# Substitutions in a minibinder against a Bacillota reverse transcriptase domain-containing protein

The target was a reverse transcriptase domain-containing protein from Bacillota.

Target sequence: MIQIAGISVLDELDHFIKEQLGIKRYLRYMDDFLLMHEDLEYLEYCKDKVIEKLAEYGFEPNPKKTKVIPITEEILFLGFYYRLTETGKIIMRLNPANVKQERKKLYRLVAKAKKGESSKAKVDECFNGWKDHAAKGTSYQLLRRMEAYYKELWRNQDGISTDQNKRL

Starting binder sequence: EEEEEEEREEAEEYMRLAVIIALRLMRKRGGVVLIVPVSDDDDDDFERRKKRPPSPSIPEDIRKEVEKLLRQ

Folding the sequences together gives this model.
Amino acid sequence: MIQIAGISVLDELDHFIKEQLGIKRYLRYMDDFLLMHEDLEYLEYCKDKVIEKLAEYGFEPNPKKTKVIPITEEILFLGFYYRLTETGKIIMRLNPANVKQERKKLYRLVAKAKKGESSKAKVDECFNGWKDHAAKGTSYQLLRRMEAYYKELWRNQDGISTDQNKRL
Amino acid sequence: EEEEEEEREEAEEYMRLAVIIALRLMRKRGGVVLIVPVSDDDDDDFERRKKRPPSPSIPEDIRKEVEKLLRQ
């Protein structure tokens, strides 16, 4: 069994982009790629070549999400949108899809903990980890909303949470 | 495992700084960005990304600037 075949594929892709396409401003982490260039037409050409190359390795990027945009628009990378402001300051905000996934995850984990299949402490640890991640970007209102949602998950069991007091 | 997750988190922080620096460098020239979200998965990305990641790829000048920032 070849334990590093995926690494070899990504190394070959790195060489293709750097050496054959000549992109100097190339960043990659895992299978998320950013190519930056001053020439729009050239980067559109690079997009076609990268999609072609990925297909050779059996990867299919989402064609609707694979696009060339001005650097002044929001750029998604590693779970955050980056926006370059007119002053040169970069504003990072958490990808809304990550928030949506975290809400679903918390709902499931809380339900499991209420059934005794996990503990509140373990779910707290997961949520704290997510909060630390979200806090790397602009997150004050997001964190307030997610804290409220999390509290509600523990209280709300189809209206039964007030009945906890009734049973005891 | 905890060691692998800690290493991944450090690498991701490093890469986020690299993106910030890259965008600042491109600001003076104007430019465009190609985004290729191969593993963009709004429905299920969790376990697919747990595989041992390859080394990140960063331009040398960007790497040097990130390291300067981390020393300060």

Every structure and binding outcome here is a prediction from modelling, and none was measured.

## P56I

With P56I in place, the binder plausibly bound better than the starting design. Position 56, in the binder's second strand, rested against target Tyr29 as either proline or isoleucine. Elsewhere, binder Leu23 gained target Ile71 and binder Ala11 lost target Tyr29. These contacts explained little, though isoleucine generally suits a strand better than proline does. This variant became the parent sequence.

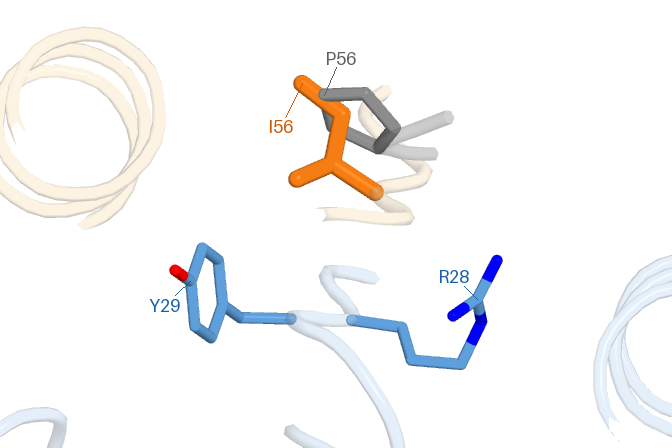
Binder substitution P56I beside target Arg28 and Tyr29, with the old side chain gray, the new one orange and target residues blue. These views use one predicted model apiece and draw its polar contacts as dashes; the description keeps to bonds found in a majority of the models.

## I20M+V38T

For predicted binding, I20M+V38T was neutral. Met20, in the binder's first helix, kept isoleucine's contacts with target Tyr82 and Ile90. In the loop after the first strand, Thr38 gave up valine's packing against target Phe33, Leu54, Phe59 and Pro61 while forming new hydrogen bonds with target Asp31 and Asp32. The polar gains may have offset the nonpolar losses. Neither substitution was kept.

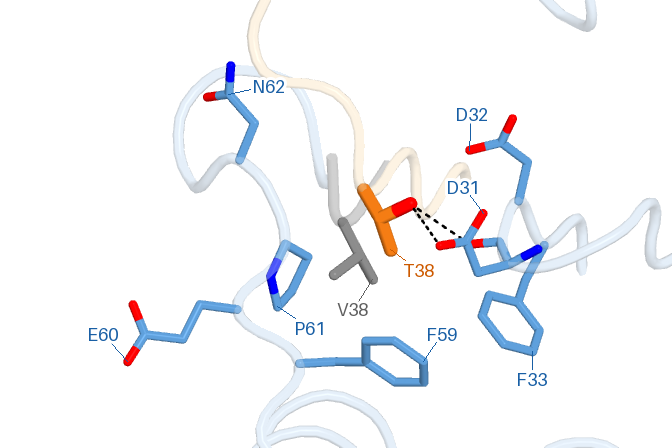
V38T among target Asp31, Asp32, Phe33, Phe59 and Pro61.

## V32F+P59S

The V32F+P59S variant probably bound better, according to the modelling. In the binder's first strand, Phe32 kept the backbone hydrogen bond to target His37 and the packing on Leu40 and Ile69, but traded target Leu43 and Val68 for Glu38 and Pro70. Binder loop residue Pro59 had only leaned on target Tyr26, whereas Ser59 hydrogen-bonded to the backbone of target Lys24 and Tyr26.

Serine offers a hydroxyl and a backbone NH that proline lacks, which may have secured this loop, but neither substitution was tested alone. Both entered the parent sequence.

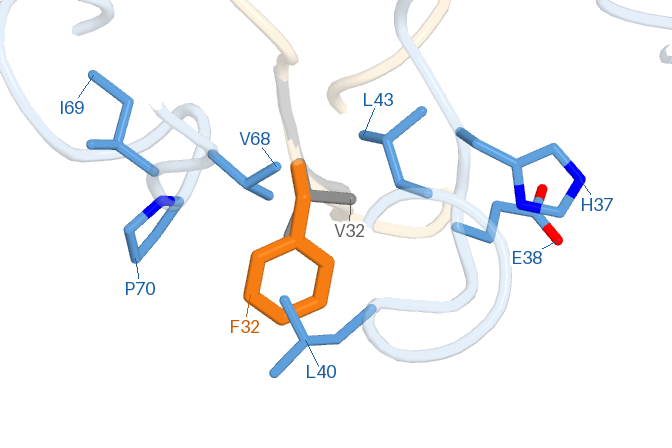
V32F near target His37, Glu38, Leu40, Ile69 and Pro70.

## V38T

Modelled with the target, the V38T variant seemed no different as a binder. In this parent sequence, Val38 already packed on target Asp31 and hydrogen-bonded through its backbone to target Asp32. Threonine added packing and a hydrogen bond with that same Asp32. A hydroxyl can suit such acidic neighbors, but it again brought no net benefit, and valine stayed.

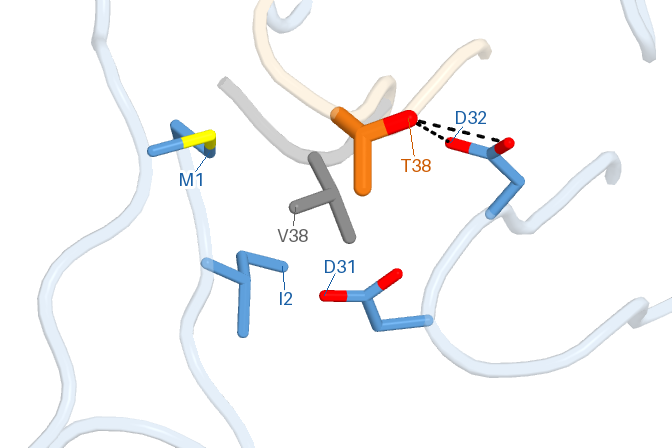
V38T beside target Asp31 and Asp32.

## V36I

Introducing V36I left predicted binding steady. Like valine, Ile36 in the binder's first strand paired with the backbone of target Phe33 and packed against Phe33, Pro61 and Thr66, and it also reached target Val50. The site apparently had room for the extra carbon without rewarding it, so the substitution was dropped.

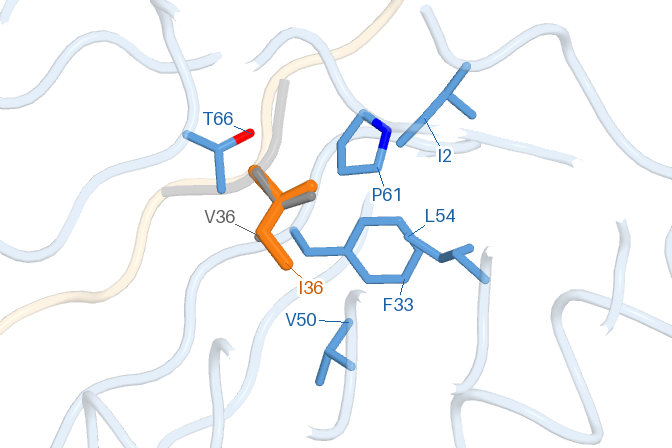
V36I among target Phe33, Val50, Pro61 and Thr66.

## A11S+M15D

The binder bearing A11S+M15D fell far below the parent sequence in predicted binding. Both positions lay in the first helix. Ala11 had only grazed target Tyr29, and Ser11 made no lasting contact. Met15 had spanned target Leu27, Arg28, Tyr29 and Leu78, of which Asp15 retained only Leu78. Binder Glu12 also lost its hydrogen bond and packing with target Tyr29.

A short, charged side chain on this largely nonpolar patch was the likelier cause, although the substitutions were not separated. Both were discarded.

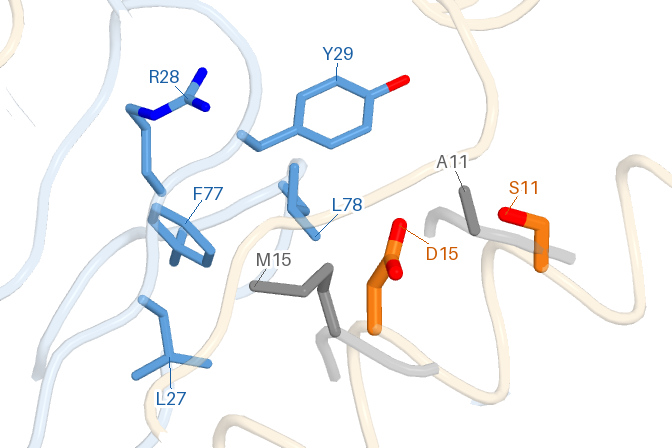
M15D and A11S near target Leu27, Arg28, Tyr29 and Leu78.

## R16T

With R16T in place, the modelled binder plausibly bound about the same. Arg16, in the first helix, had packed on target Phe80, Tyr82 and Met92 while sitting near the like charge of target Lys136. Thr16 kept the Met92 contact and hydrogen-bonded to Tyr82. Relief from repulsion may have balanced the lost packing. Arginine was retained.

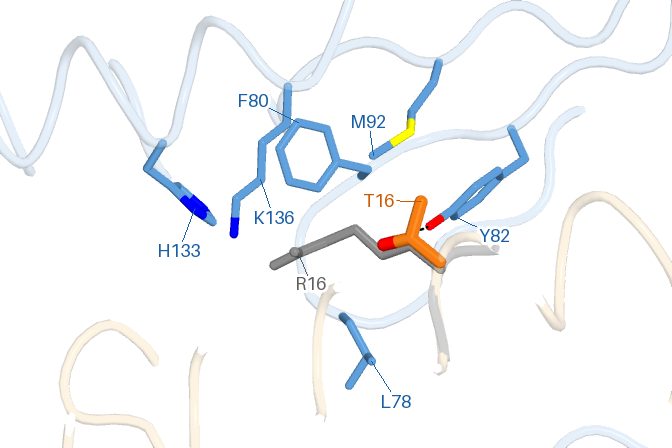
R16T near target Phe80, Tyr82, Met92 and Lys136.

## F46Y

As far as predicted binding went, F46Y was neutral. Phe46, in the binder's long loop, had no steady contact with the target, and Tyr46 only brushed target His133. The added hydroxyl seemed to have little to engage, and the parent sequence stood.

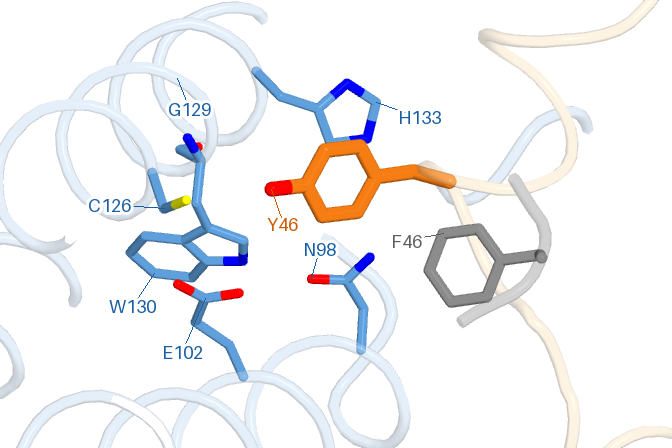
F46Y near target Trp130 and His133, with the old binder laid onto the new pose.

## P37L+D61E

The P37L+D61E variant was predicted to bind about equally well. At the end of the binder's first strand, Leu37 kept proline's backbone hydrogen bond to target Asn62 and its packing on Lys65, and exchanged target Thr66 for Asp32. In the second helix, Glu61 preserved aspartate's salt bridge with target Arg25, suggesting that either acid could serve. Neither was carried forward.

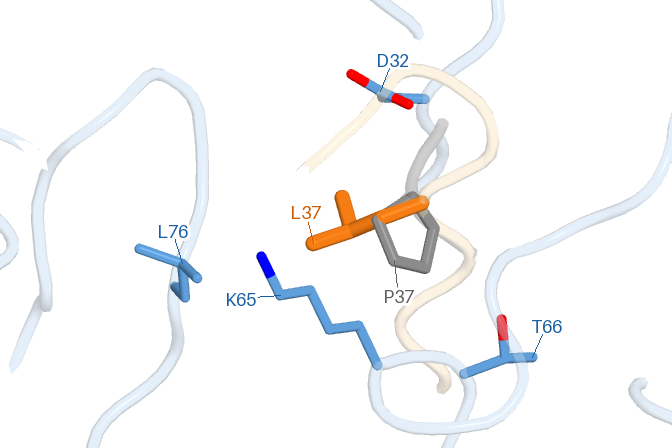
P37L beside target Asp32, Lys65 and Thr66.

## M15H+A18V

In the modelled complex, the M15H+A18V variant appeared to be a much weaker binder. His15 held only target Tyr29, losing Leu27, Arg28 and Leu78, and binder Glu12 lost its hydrogen bond to target Tyr29. A turn along the helix, Val18 packed on target Leu27, which alanine had scarcely reached.

Like aspartate, histidine covered less of this patch than flexible, nonpolar methionine, a likely common cause of the two predicted losses. Valine's bulk may also have contributed. Both substitutions were discarded.

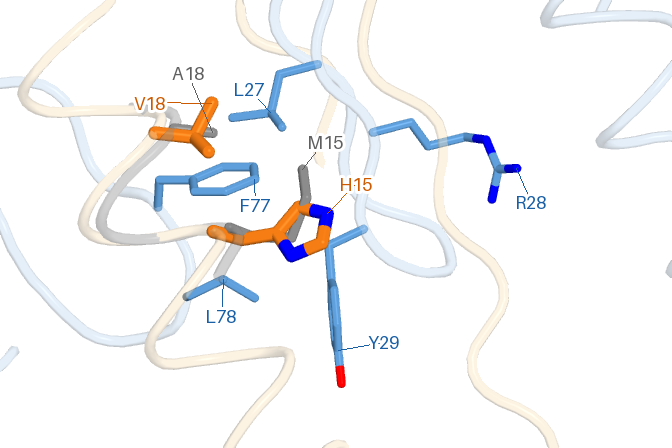
M15H and A18V near target Leu27, Arg28, Tyr29 and Leu78.

## M26R+G31A

Introducing M26R+G31A loosened predicted binding. Met26, late in the binder's first helix, had packed on target Arg25, Met36 and His37, while Arg26 merely skimmed Arg25. In the following loop, Ala31 kept glycine's backbone hydrogen bond to target Ile71 and added packing there. Binder Arg29 lost its salt bridge to target Glu38.

Replacing nonpolar packing with a positive charge near a target arginine could explain the decline, but so might the loss of glycine's flexibility. The parent sequence was unchanged.

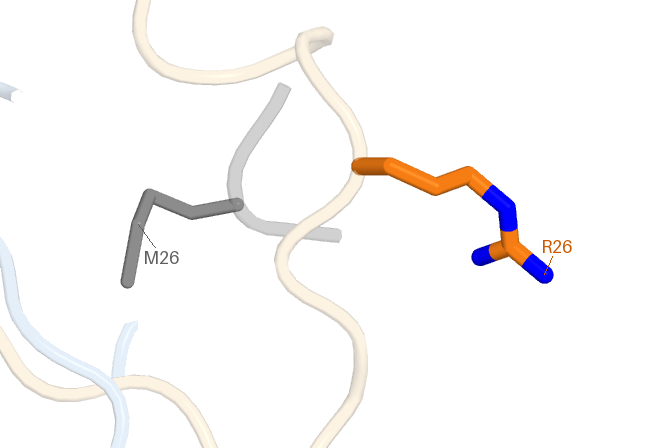
M26R, with the old binder laid onto the new pose and no target residue close enough to be drawn.

## A18G+P37S

The binder bearing A18G+P37S outperformed the parent sequence in the predictions. Gly18, like alanine, hardly met target Leu27. Ser37 kept the backbone hydrogen bond to target Asn62 and the Lys65 contact, lost Thr66, and added a hydrogen bond to target Asp32. Binder Val19 also gained target Leu34.

Leucine at position 37 had touched target Asp32 in a neutral variant, so serine's hydroxyl may have mattered more than simply removing proline. A contribution from Gly18 could not be excluded. Both substitutions joined the parent sequence.

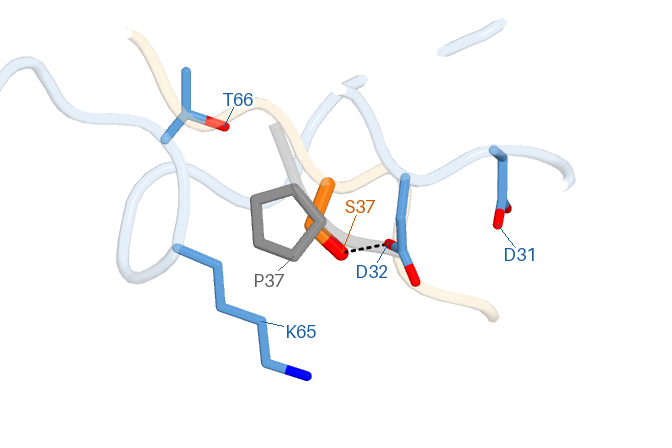
P37S beside target Asp31, Asp32, Lys65 and Thr66.

## R16T+I20M

With R16T+I20M in place, predicted binding was plausibly unchanged. Thr16 packed on target Tyr82 and Met92, losing both the Phe80 contact and the like-charge encounter with Lys136, which now formed a salt bridge with binder Glu12. Met20 added target Met92 to isoleucine's Tyr82 and Ile90. Both positions again seemed tolerant, and neither substitution was kept.

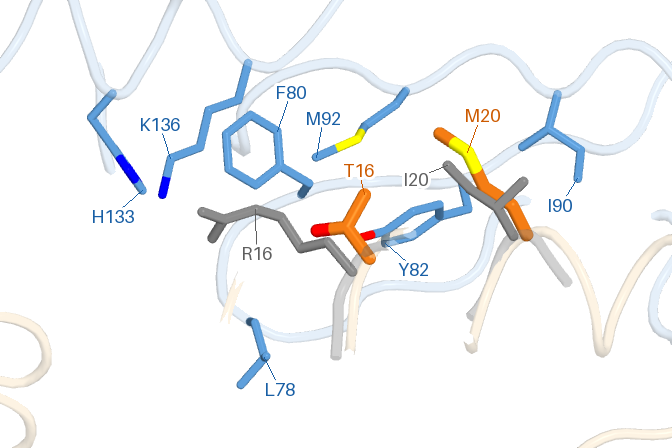
R16T and I20M near target Phe80, Tyr82, Ile90, Met92 and Lys136.

## D44T+R52M

The predicted effect of D44T+R52M on binding was neutral. Neither of the original residues, both in the binder's long loop, had steady target contacts. Thr44 grazed target Gln101, and Met52 packed on target Met30. These contacts were perhaps too peripheral to matter, and the variant was set aside.

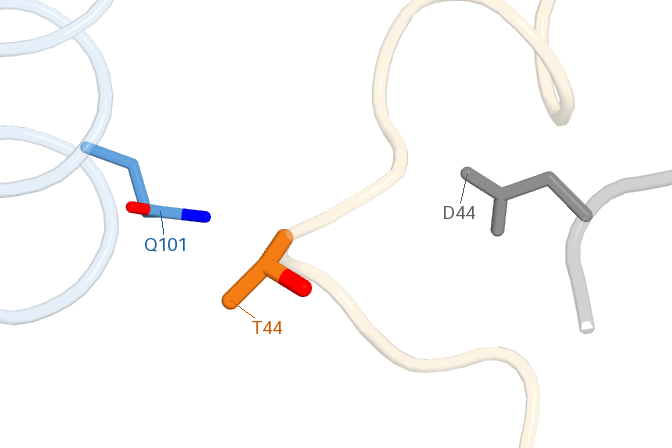
D44T near target Gln101, with the old binder laid onto the new pose.

## V36I+F46Y

The V36I+F46Y variant probably bound about equally, by prediction. Binder Val36 already reached target Val50 in this parent sequence; Ile36 kept that contact and the backbone pairing and packing with target Phe33, but lost Thr66. Binder Tyr46, like phenylalanine, found no steady partner. Each substitution had been neutral alone, and the pair was not adopted.

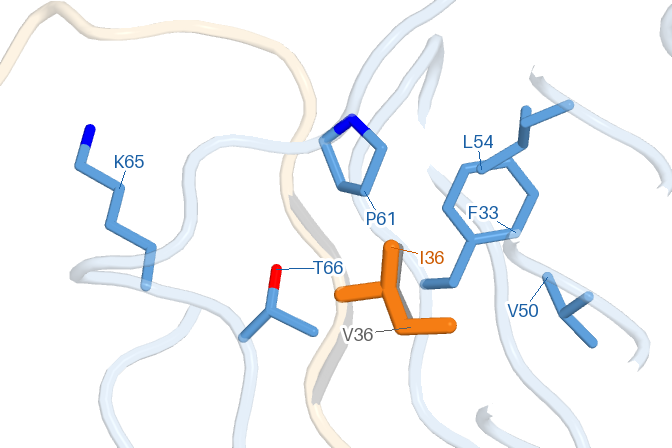
V36I near target Phe33, Val50 and Thr66.

## V36I+S39E

Modelled in complex, the V36I+S39E variant seemed no stronger or weaker a binder. Ile36 again held target Phe33 and Val50 without Thr66. Binder loop residue Ser39 had lightly touched target Glu60 and Asn62, and Glu39 was just as marginal against target Asp31 and Asn62, perhaps explaining why the added charge was tolerated. The parent sequence stood.

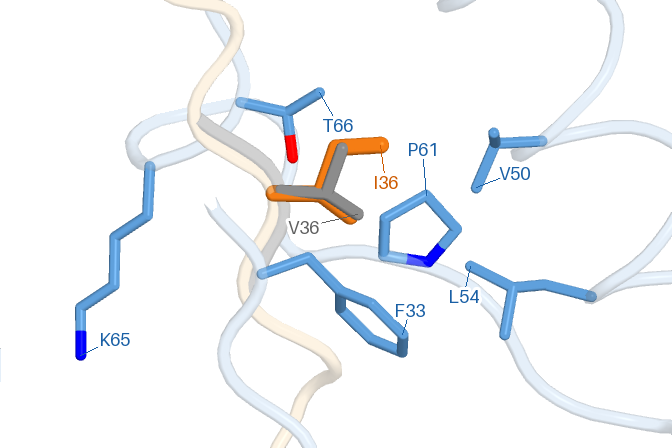
V36I with target Phe33, Val50, Pro61 and Thr66.

## The resulting design

The best design carried A18G+V32F+P37S+P56I+P59S. It was predicted to bind far better than the starting design, with a confidently modelled interface.

Final binder sequence: EEEEEEEREEAEEYMRLGVIIALRLMRKRGGFVLIVSVSDDDDDDFERRKKRPPSISISEDIRKEVEKLLRQ

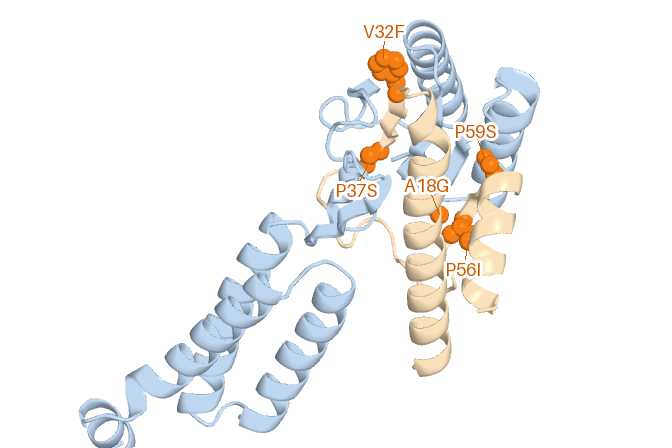
The whole final complex, with the target pale blue, the binder pale orange and side chains that differ from the start as orange spheres.

## What the predictions favored

The predictions favored a helix with nonpolar side chains facing the target. Binder Met15 covered target Leu27, Tyr29 and Leu78, and binder Met26 lay on target Met36 and His37. Between them, binder Val19, Ile20 and Leu23 covered a surface including target Phe77, Tyr82 and Ile90, although positions 19 and 23 were never varied.

Backbone pairing carried much of the remaining modelled interface. Binder residues 31 to 38 ran along target residues 31 to 37, 62 and 67 to 71, with hydrophobic side chains at binder positions 32 to 36, while binder residues 55 to 59 followed target residues 26 to 30. The favored variants put isoleucine at binder position 56 and hydrogen-bonding serines at 37 and 59. Only P56I was isolated; the serines shared their predicted gains with Gly18 and Phe32. Either acid at binder position 61 paired with target Arg25.

The substitutions tried at binder positions 16, 20, 36, 38, 39, 44, 46 and 52 made little predicted difference. The predictions argued most strongly against polar or charged replacements for Met15, and also against arginine in place of Met26, though each of those was tested only alongside a second substitution.